The binder covers a patch of β-strands and adjoining loops on the bacterial copper chaperone PCu(A)C, where methionine, histidine and isoleucine side chains lie among polar residues and prolines. It is a 112-residue nanobody (VHH), numbered sequentially along the chain, not by an antibody scheme. All structures and changes in binding here come from prediction, not experiment.

Target: MKRLSFFLIFFSLIASGNANAHIEVSNSWARLIPNGMGALFLEIQNSHSEPDILIKASSPNAKSVMIHKTERKNNITSMQHLMKGINIPANGNISLKPGSYHIMLSGLDKSLELGDKIEVTLEFNKNKSITVQPVLKIKPPIYN

Starting nanobody: EVQLVESGGGLVQAGGSLRLSCVASGIDVEKSFLAWYRQPPGNERDWVATIFEDSTNYADSVKGRFTVSRDNAKNTLYLQMNSLEPEDTATYYCWDVMLNIWGQGTLVTVSS

In silico complex, binder last:
């Protein structure tokens, strides 16, 4: 009786806690750029019924971390620094990918090499921070 | 449609100078993260210079000899190369870092 009731309560709490209402970050990777620069890309999924904001990012491996968006206006593409962060829609997602939103890393440790992981913490307005460990993957392609 | 077109390469004697141009369309050079790379014969592409906002950076091998700049009115990125050495012989490429778009390259040959 007690064991079954405890498992039912636990199962209900687990299902409620795990299933639906959180921010998930996946598929993180970073392009390593010479002279200690990097560009971080990832996916953000918001399963909350309310929107959130990615307000800033930080890393112990970088001196500066800034959020940017590639914009297209009048058929001209340009980069914009997003001082107020990225809006994350309710029940939706945002992709940080080449040509879209991205996170710029400056002052990366010069000892970092391709294949190394760095640590990046994403701070949200309404949700707890999420730490990811993107792999430094890409030289500029010679063969694209 | 984004396109980068390099020009200004050629044959030059050691100690000489060249200015490379990268004419851009479909991007705003002033608000883009741009780089110069070079590919020596039989080698991989090597980073030369980067320009982003007010910041410029150079590979150690070219620092003090090369200068990256832009003319926003012409939407053009430049690489001024002074005191050229035979080791600077390469095909030079313009690159939009965030869009991952390359130009076709311009060949620079420095003779001794």
């Amino acid at each position: 009786m007690k064991r079954l009731s405890f498992f039912l309560i636990f199962f209900s709490l687990i299902a409620s806690g795990n299933a639906n209402a959180h921010i998930e970050v996946s598929n993180s990777w970073a392009r390593l750029i010479p002279n200690g620069m990097g560009a971080l890309f990832l996916e953000i999924q918001n399963s909350h019924s309310e929107p959130d904001i990615l307000i800033k990012a930080s890393s112990p491996n970088a001196k500066s971390v800034m959020i940017h968006k590639t914009e297209r206006k009048n058929n001209i593409t340009s980069m914009q620094h997003l001082m107020k962060g990225i809006n994350i829609p309710a029940n939706g997602n945002i992709s940080l990918k080449p040509g879209s939103y991205h996170i710029m890393l400056s002052g990366l440790d010069k000892s970092l090499e391709l294949g190394d992981k760095i640590e990046v913490t994403l701070e949200f307005n309404k949700n707890k921070s999420i730490t990811v460990q993107p792999v430094l993957k890409i030289k500029p392609p010679i063969y694209n | 449609e984004v396109q980068l077109v390099e020009s200004g390469g050629g044959l030059v004697q050691a100690g000489g100078s060249l200015r490379l141009s990268c004419v851009a369309s479909g991007i705003d050079v002033e608000k883009s993260f741009l780089a110069w790379y070079r590919q020596p014969p039989g080698n991989e592409r090597d980073w030369v210079a980067t320009i982003f906002e007010d910041s410029t950076n150079y590979a150690d091998s070219v620092k003090g000899r090369f200068t990256v700049s832009r003319d926003n009115a012409k939407n053009t990125l430049y690489l001024q190369m002074n005191s050229l050495e035979p080791e600077d012989t390469a095909t030079y490429y313009c690159w939009d870092v965030m869009l991952n778009i390359w130009g076709q390259g311009t060949l620079v040959t420095v003779s001794s």

At the start, the binder's CDR1 makes backbone hydrogen bonds to target T77 and M79. Its CDR2 meets target N35, H68 and M79, and its CDR3 reaches target R31, A39, H102 and M104. Each round makes replacements in the current lead, which is initially this starting design.

Round 1, K31S, is a predicted regression from the current lead. Binder K31, in CDR1, lies against target S78 and shares a backbone hydrogen bond with M79. With serine, the complex cannot be placed reliably. The long lysine side chain may help seat the loop, but there are no dependable new contacts to confirm this.

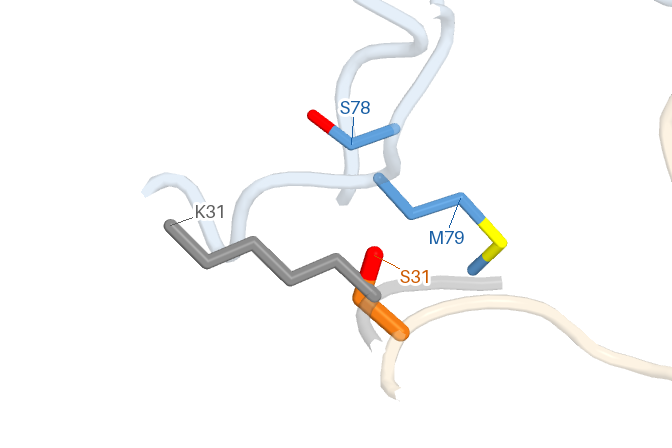
K31S beside target S78 and M79, with the old side chain gray, the new one orange and target residues blue. In every panel, a dashed line is a polar contact in that particular model; the text follows the consensus of the predictions, so the two can differ.

In round 2, I27D makes no real difference to predicted binding. This CDR1 position only grazes target I76 and T77 with either residue, which probably explains why a charge can stand in for a hydrophobic group. I27 stays.

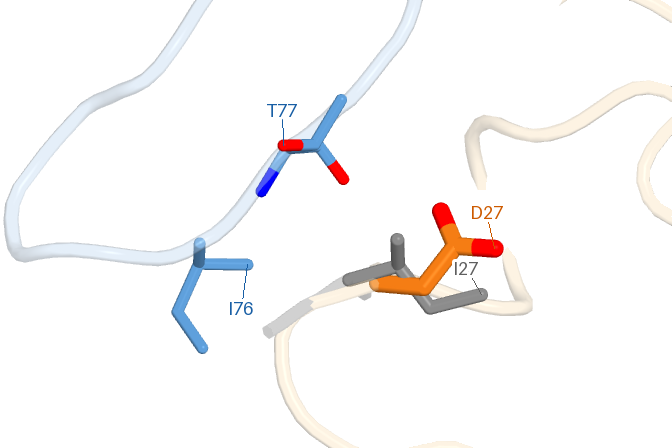
I27D with target I76 and T77.

When L99F is modeled in round 3, the complex is essentially unaffected. Binder L99, in CDR3, rests on target T77. Phenylalanine keeps that contact and reaches G99, while binder F52 picks up target M37. There seems to be room for a ring but no reward for it, and L99 stays.

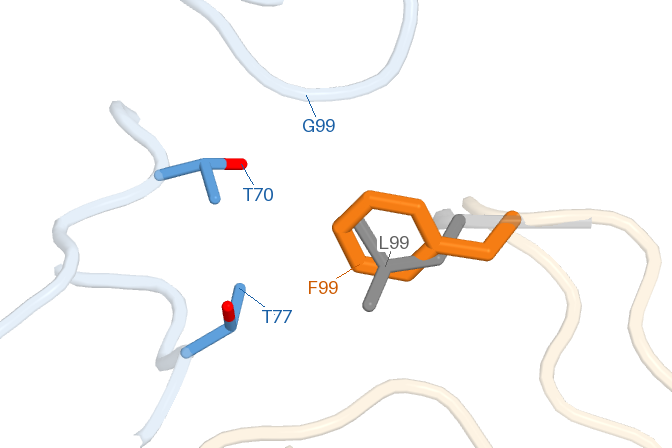
L99F with target T70, T77 and G99.

Round 4, N57V+M98F, falls far behind the current lead in predicted binding. Binder N57, in CDR2, hydrogen-bonds to target N35, and binder M98, in CDR3, nestles among A39, M79, H102 and M104. The variant has no trustworthy pose. Valine cannot make that side-chain bond, and a rigid ring may not fit where methionine bends, so either could be responsible.

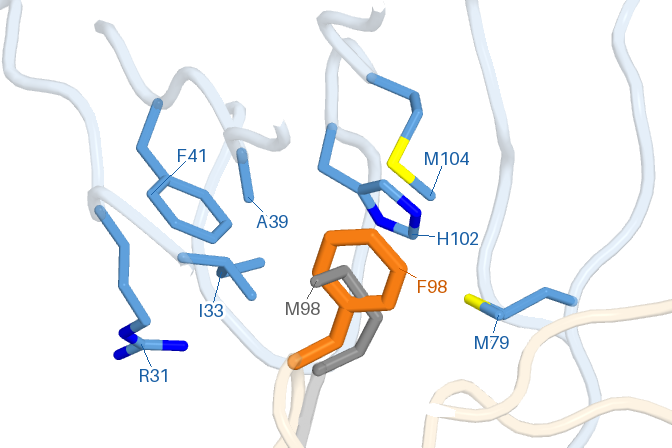
M98F among target R31, A39, M79, H102 and M104.

In round 5, N100S leaves predicted binding about the same. Binder N100, in CDR3, skims target R31 and P141. Serine hydrogen-bonds to R31, but binder G26 loses one of its bonds to T77. An exposed hydrogen bond competes with water and may be worth little. The replacement is not kept.

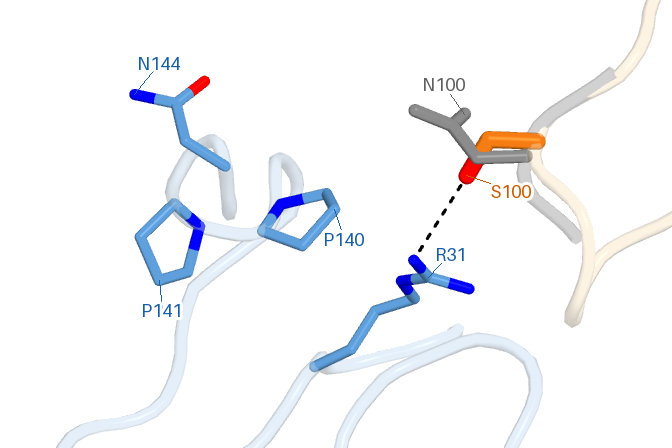
N100S near target R31, P140 and P141.

Modeling F33N in round 6 destabilizes the complex. Binder F33, in CDR1, presses against target I33, M37 and M104, whereas asparagine only brushes these and M79. A small polar amide is probably a poor cover for such a hydrophobic cluster.

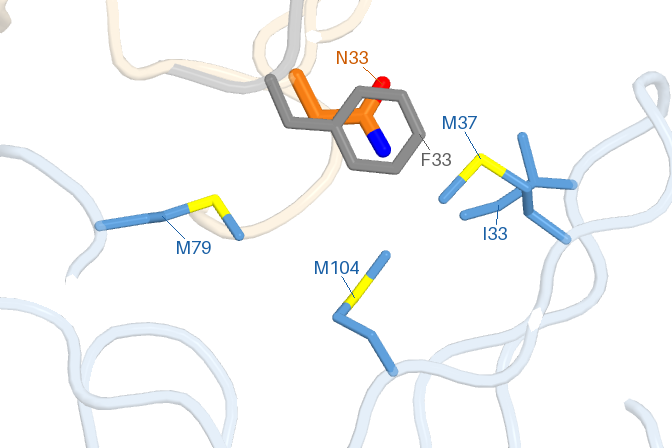
F33N facing target I33, M37, M79 and M104.

Round 7, G26N+N57Y, is a predicted improvement and becomes the current lead. In CDR1, N26 keeps glycine's backbone bonds to target T77 and adds contact and a hydrogen bond with N75. In CDR2, Y57 gives up the hydrogen bond to target N35 but lies across both N35 and M37, as a broad ring can. Binder F52 shifts from target H68 toward M37. This round alone cannot divide the credit.

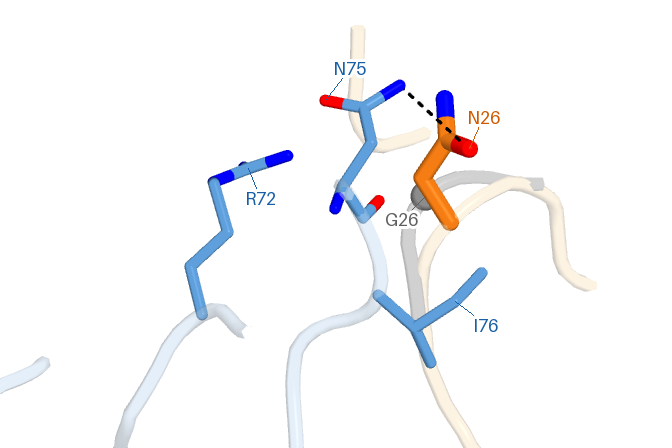
G26N near target R72, N75 and I76.

In round 8, F33Y makes predicted binding weaker. Tyrosine still meets target I33, M37 and M104, but binder F52 loses M37 and M104, and binder W95 loses I33. The added hydroxyl seems to disturb the neighboring rings, suggesting that aromatic character alone is not enough here.

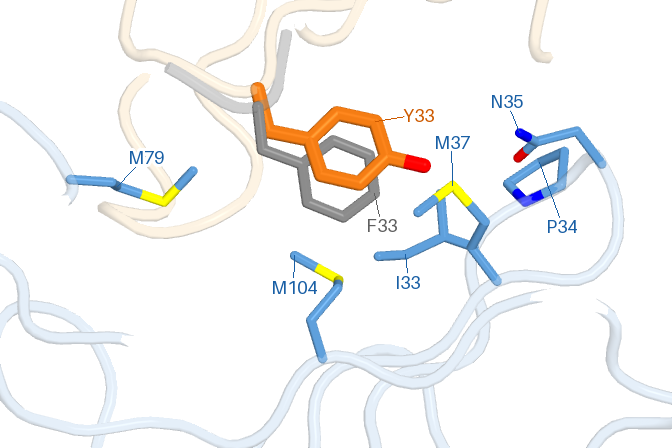
F33Y with target I33, M37, M79 and M104.

When the reversal N26G is modeled in round 9, the complex is about as stable as before. The interactions with target N75 disappear, while the backbone-to-backbone bond with T77 survives. The asparagine side chain therefore looks dispensable, which points to Y57 as the main source of the gain in round 7. The current lead keeps N26.

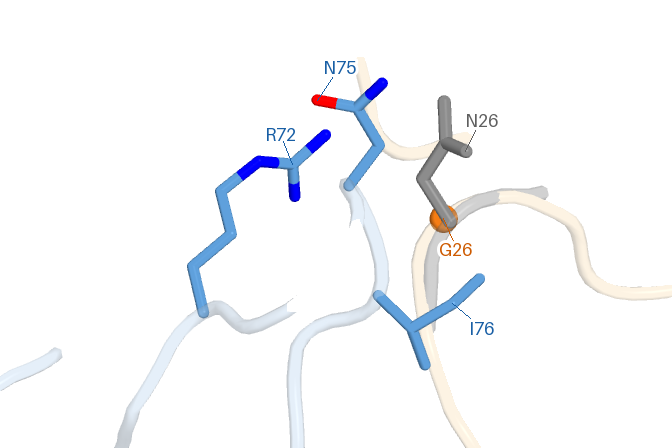
N26G near target R72, N75 and I76.

Round 10, K31R+Y57L, is a predicted step back. Arginine preserves the charge and the backbone bond to target M79 but no longer lies against S78. Leucine touches target N35 without reaching M37. Each replacement gives up a contact, and their costs cannot be separated.

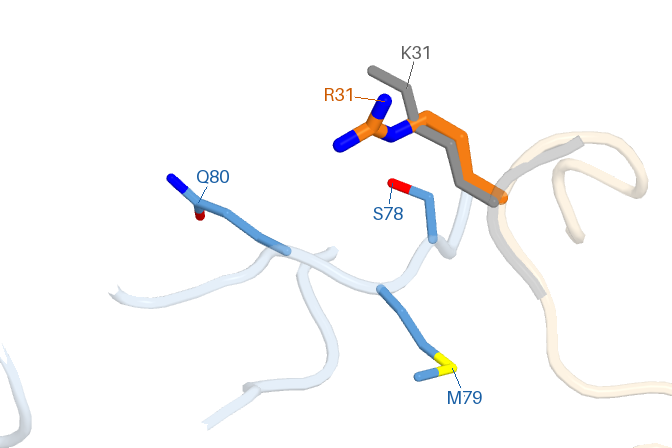
K31R beside target S78, M79 and Q80.

In round 11, V97Y+L99N weakens predicted binding. Binder V97, in CDR3, contacts target R31 and I33 and hydrogen-bonds to R31 through its backbone. Tyrosine loses that bond and spreads onto A39, M79, H102 and M104, while binder M98 loses A39 and binder W95 loses R31 and I33. N99 still touches target T77. The ring may crowd out its neighbors, though the polar residue at 99 could also contribute.

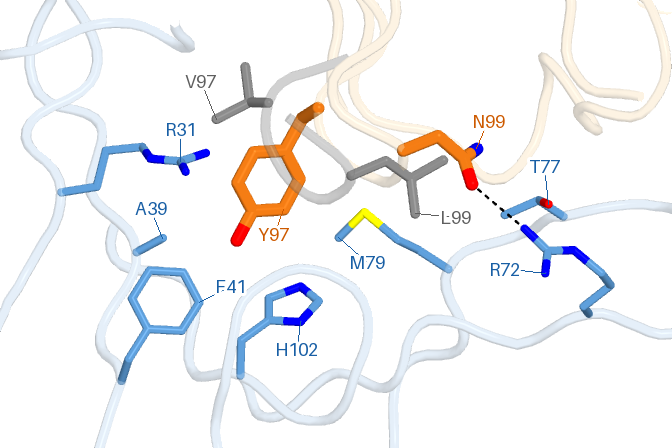
V97Y+L99N with target R31, A39, T77, M79 and H102.

With D28A+N100R modeled in round 12, the complex is largely unaffected. Binder position 28, in CDR1, binds target T77 through its backbone, which alanine does equally well. R100 lies against target R31, bringing two positive charges together, so added contact may be offset by repulsion. Neither replacement is kept.

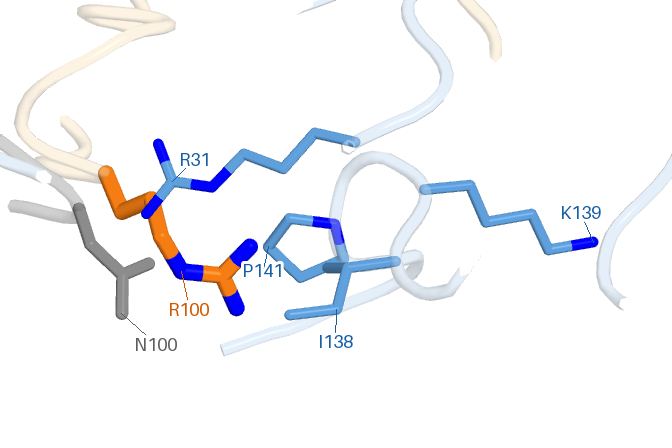
N100R near target R31, K139 and P141.

Round 13, F33Y+V97I, is predicted to trail the current lead. Y33 trades target I33 for M79, and binder F52 again loses M37 and M104. I97 retains the backbone bond to target R31 and the contact with I33, but no longer rests against R31. Since F33Y is unfavorable alone, this says little about isoleucine except that it offers no rescue.

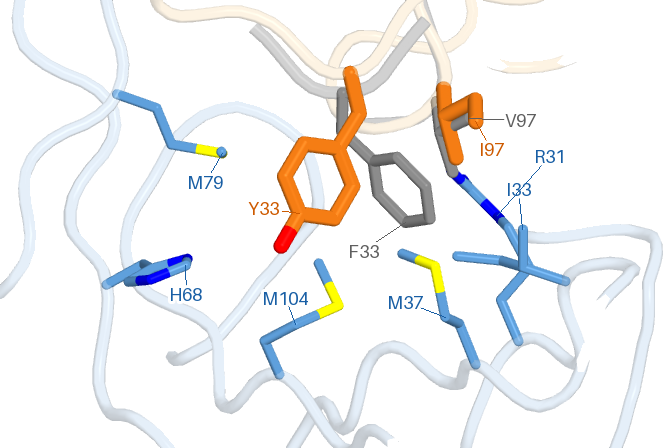
F33Y+V97I with target R31, I33, M37, M79 and M104.

In round 14, T56I+N100P makes predicted binding stronger, and both join the current lead. Position 56, in CDR2, has no consistent target contact before or after, and proline loses asparagine's faint touch on target R31. Elsewhere, binder F52 regains target H68 and binder M98 reaches F41, while other contacts with R31 fade. The contacts do not explain the gain. Proline may stiffen CDR3, but neither replacement is tested alone.

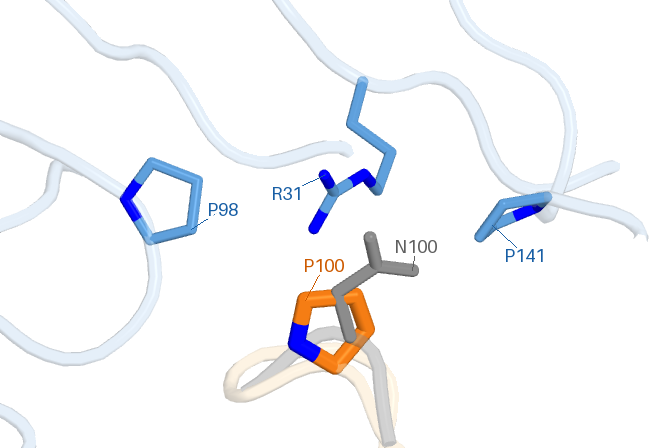
N100P near target R31, P98 and P141.

When N26L+L99R is modeled in round 15, the complex is strongly destabilized. L26 keeps the contact with target N75 and the backbone pairing with T77. R99 nearly loses touch with T77, binder M98 loses its backbone bond to target G99, and binder W95 leaves I33. With the losses concentrated in CDR3, the charged arginine is the likelier cause, though it is not isolated.

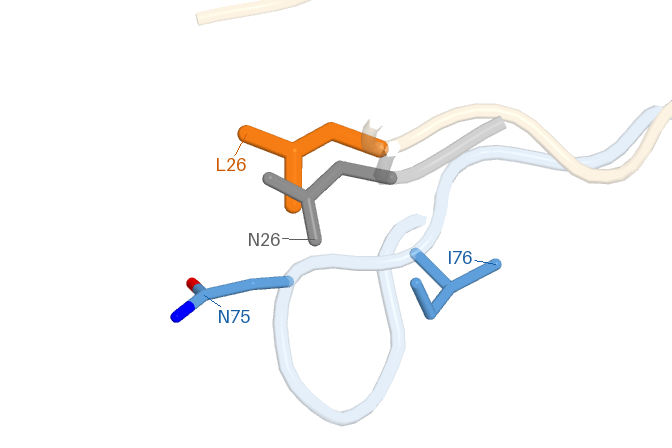
N26L beside target N75 and I76.

Round 16, M98I, is a large predicted improvement and becomes the current lead. Methionine contacts target A39, F41, M79 and H102 and has a backbone bond to G99, while isoleucine keeps only M79 and H102. Binder W95 and V97 regain target R31, and binder T50 hydrogen-bonds to N35, although F52 loses H68. The shorter, β-branched side chain may let the surrounding residues settle more closely, even as it touches less itself.

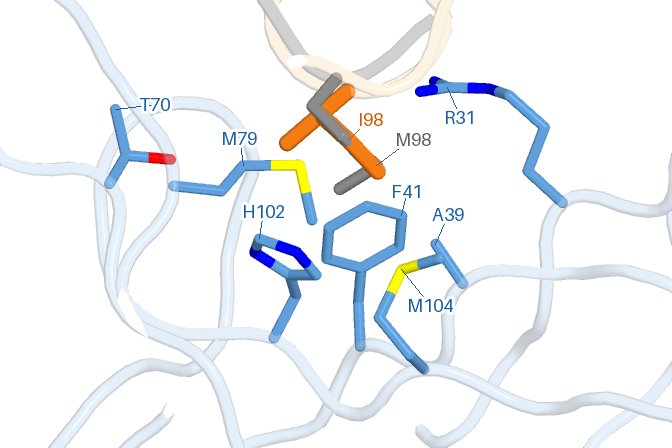
M98I among target A39, F41, M79 and H102.

The best design overall carries G26N+T56I+N57Y+M98I+N100P. It is predicted to bind far better than the start, and its interface is modeled with confidence.

Final nanobody: EVQLVESGGGLVQAGGSLRLSCVASNIDVEKSFLAWYRQPPGNERDWVATIFEDSIYYADSVKGRFTVSRDNAKNTLYLQMNSLEPEDTATYYCWDVILPIWGQGTLVTVSS

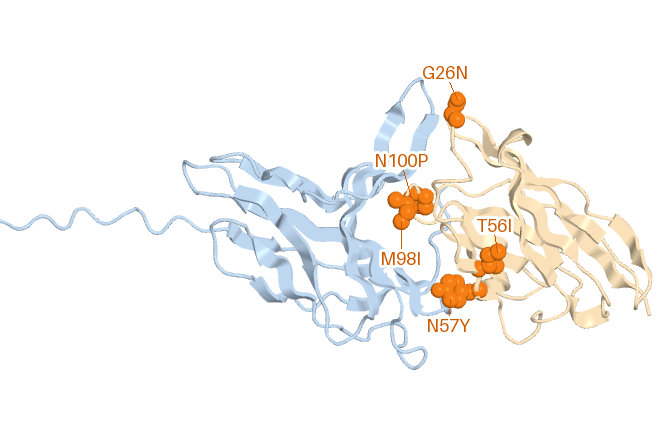
The final complex, with the target pale blue, the binder pale orange and side chains that differ from the start as orange spheres.

For this target, the predictions favor close hydrophobic cover of I33, M37, M79 and M104. Binder position 33 does best as phenylalanine, working alongside F52, and both asparagine and tyrosine cost predicted binding there. Tyrosine at 57 is favored for spanning target N35 and M37. In CDR3, the favored arrangement is compact and branched: V97 against target R31 and I33, I98 against M79 and H102, and L99 against T77, where phenylalanine is also tolerated.

CDR1 holds target T77 and M79 mainly through its backbone, so the side chains at binder 26, 27 and 28 appear forgiving, while lysine is preferred at 31. I56 and P100 are favored as a pair, for unclear reasons. The final model also has framework contacts that no round tests directly, including binder W47 on target P34, W102 on P140 and a salt bridge from E44 to K139.

The predictions argue against serine at binder 31 and polar groups at 33. Less certainly, since these come only in paired replacements, they disfavor aromatic rings at 97 or 98, aliphatic residues at 57, and arginine or asparagine at 99. They reward side chains that leave their neighbors well seated more consistently than side chains that simply reach more of the target.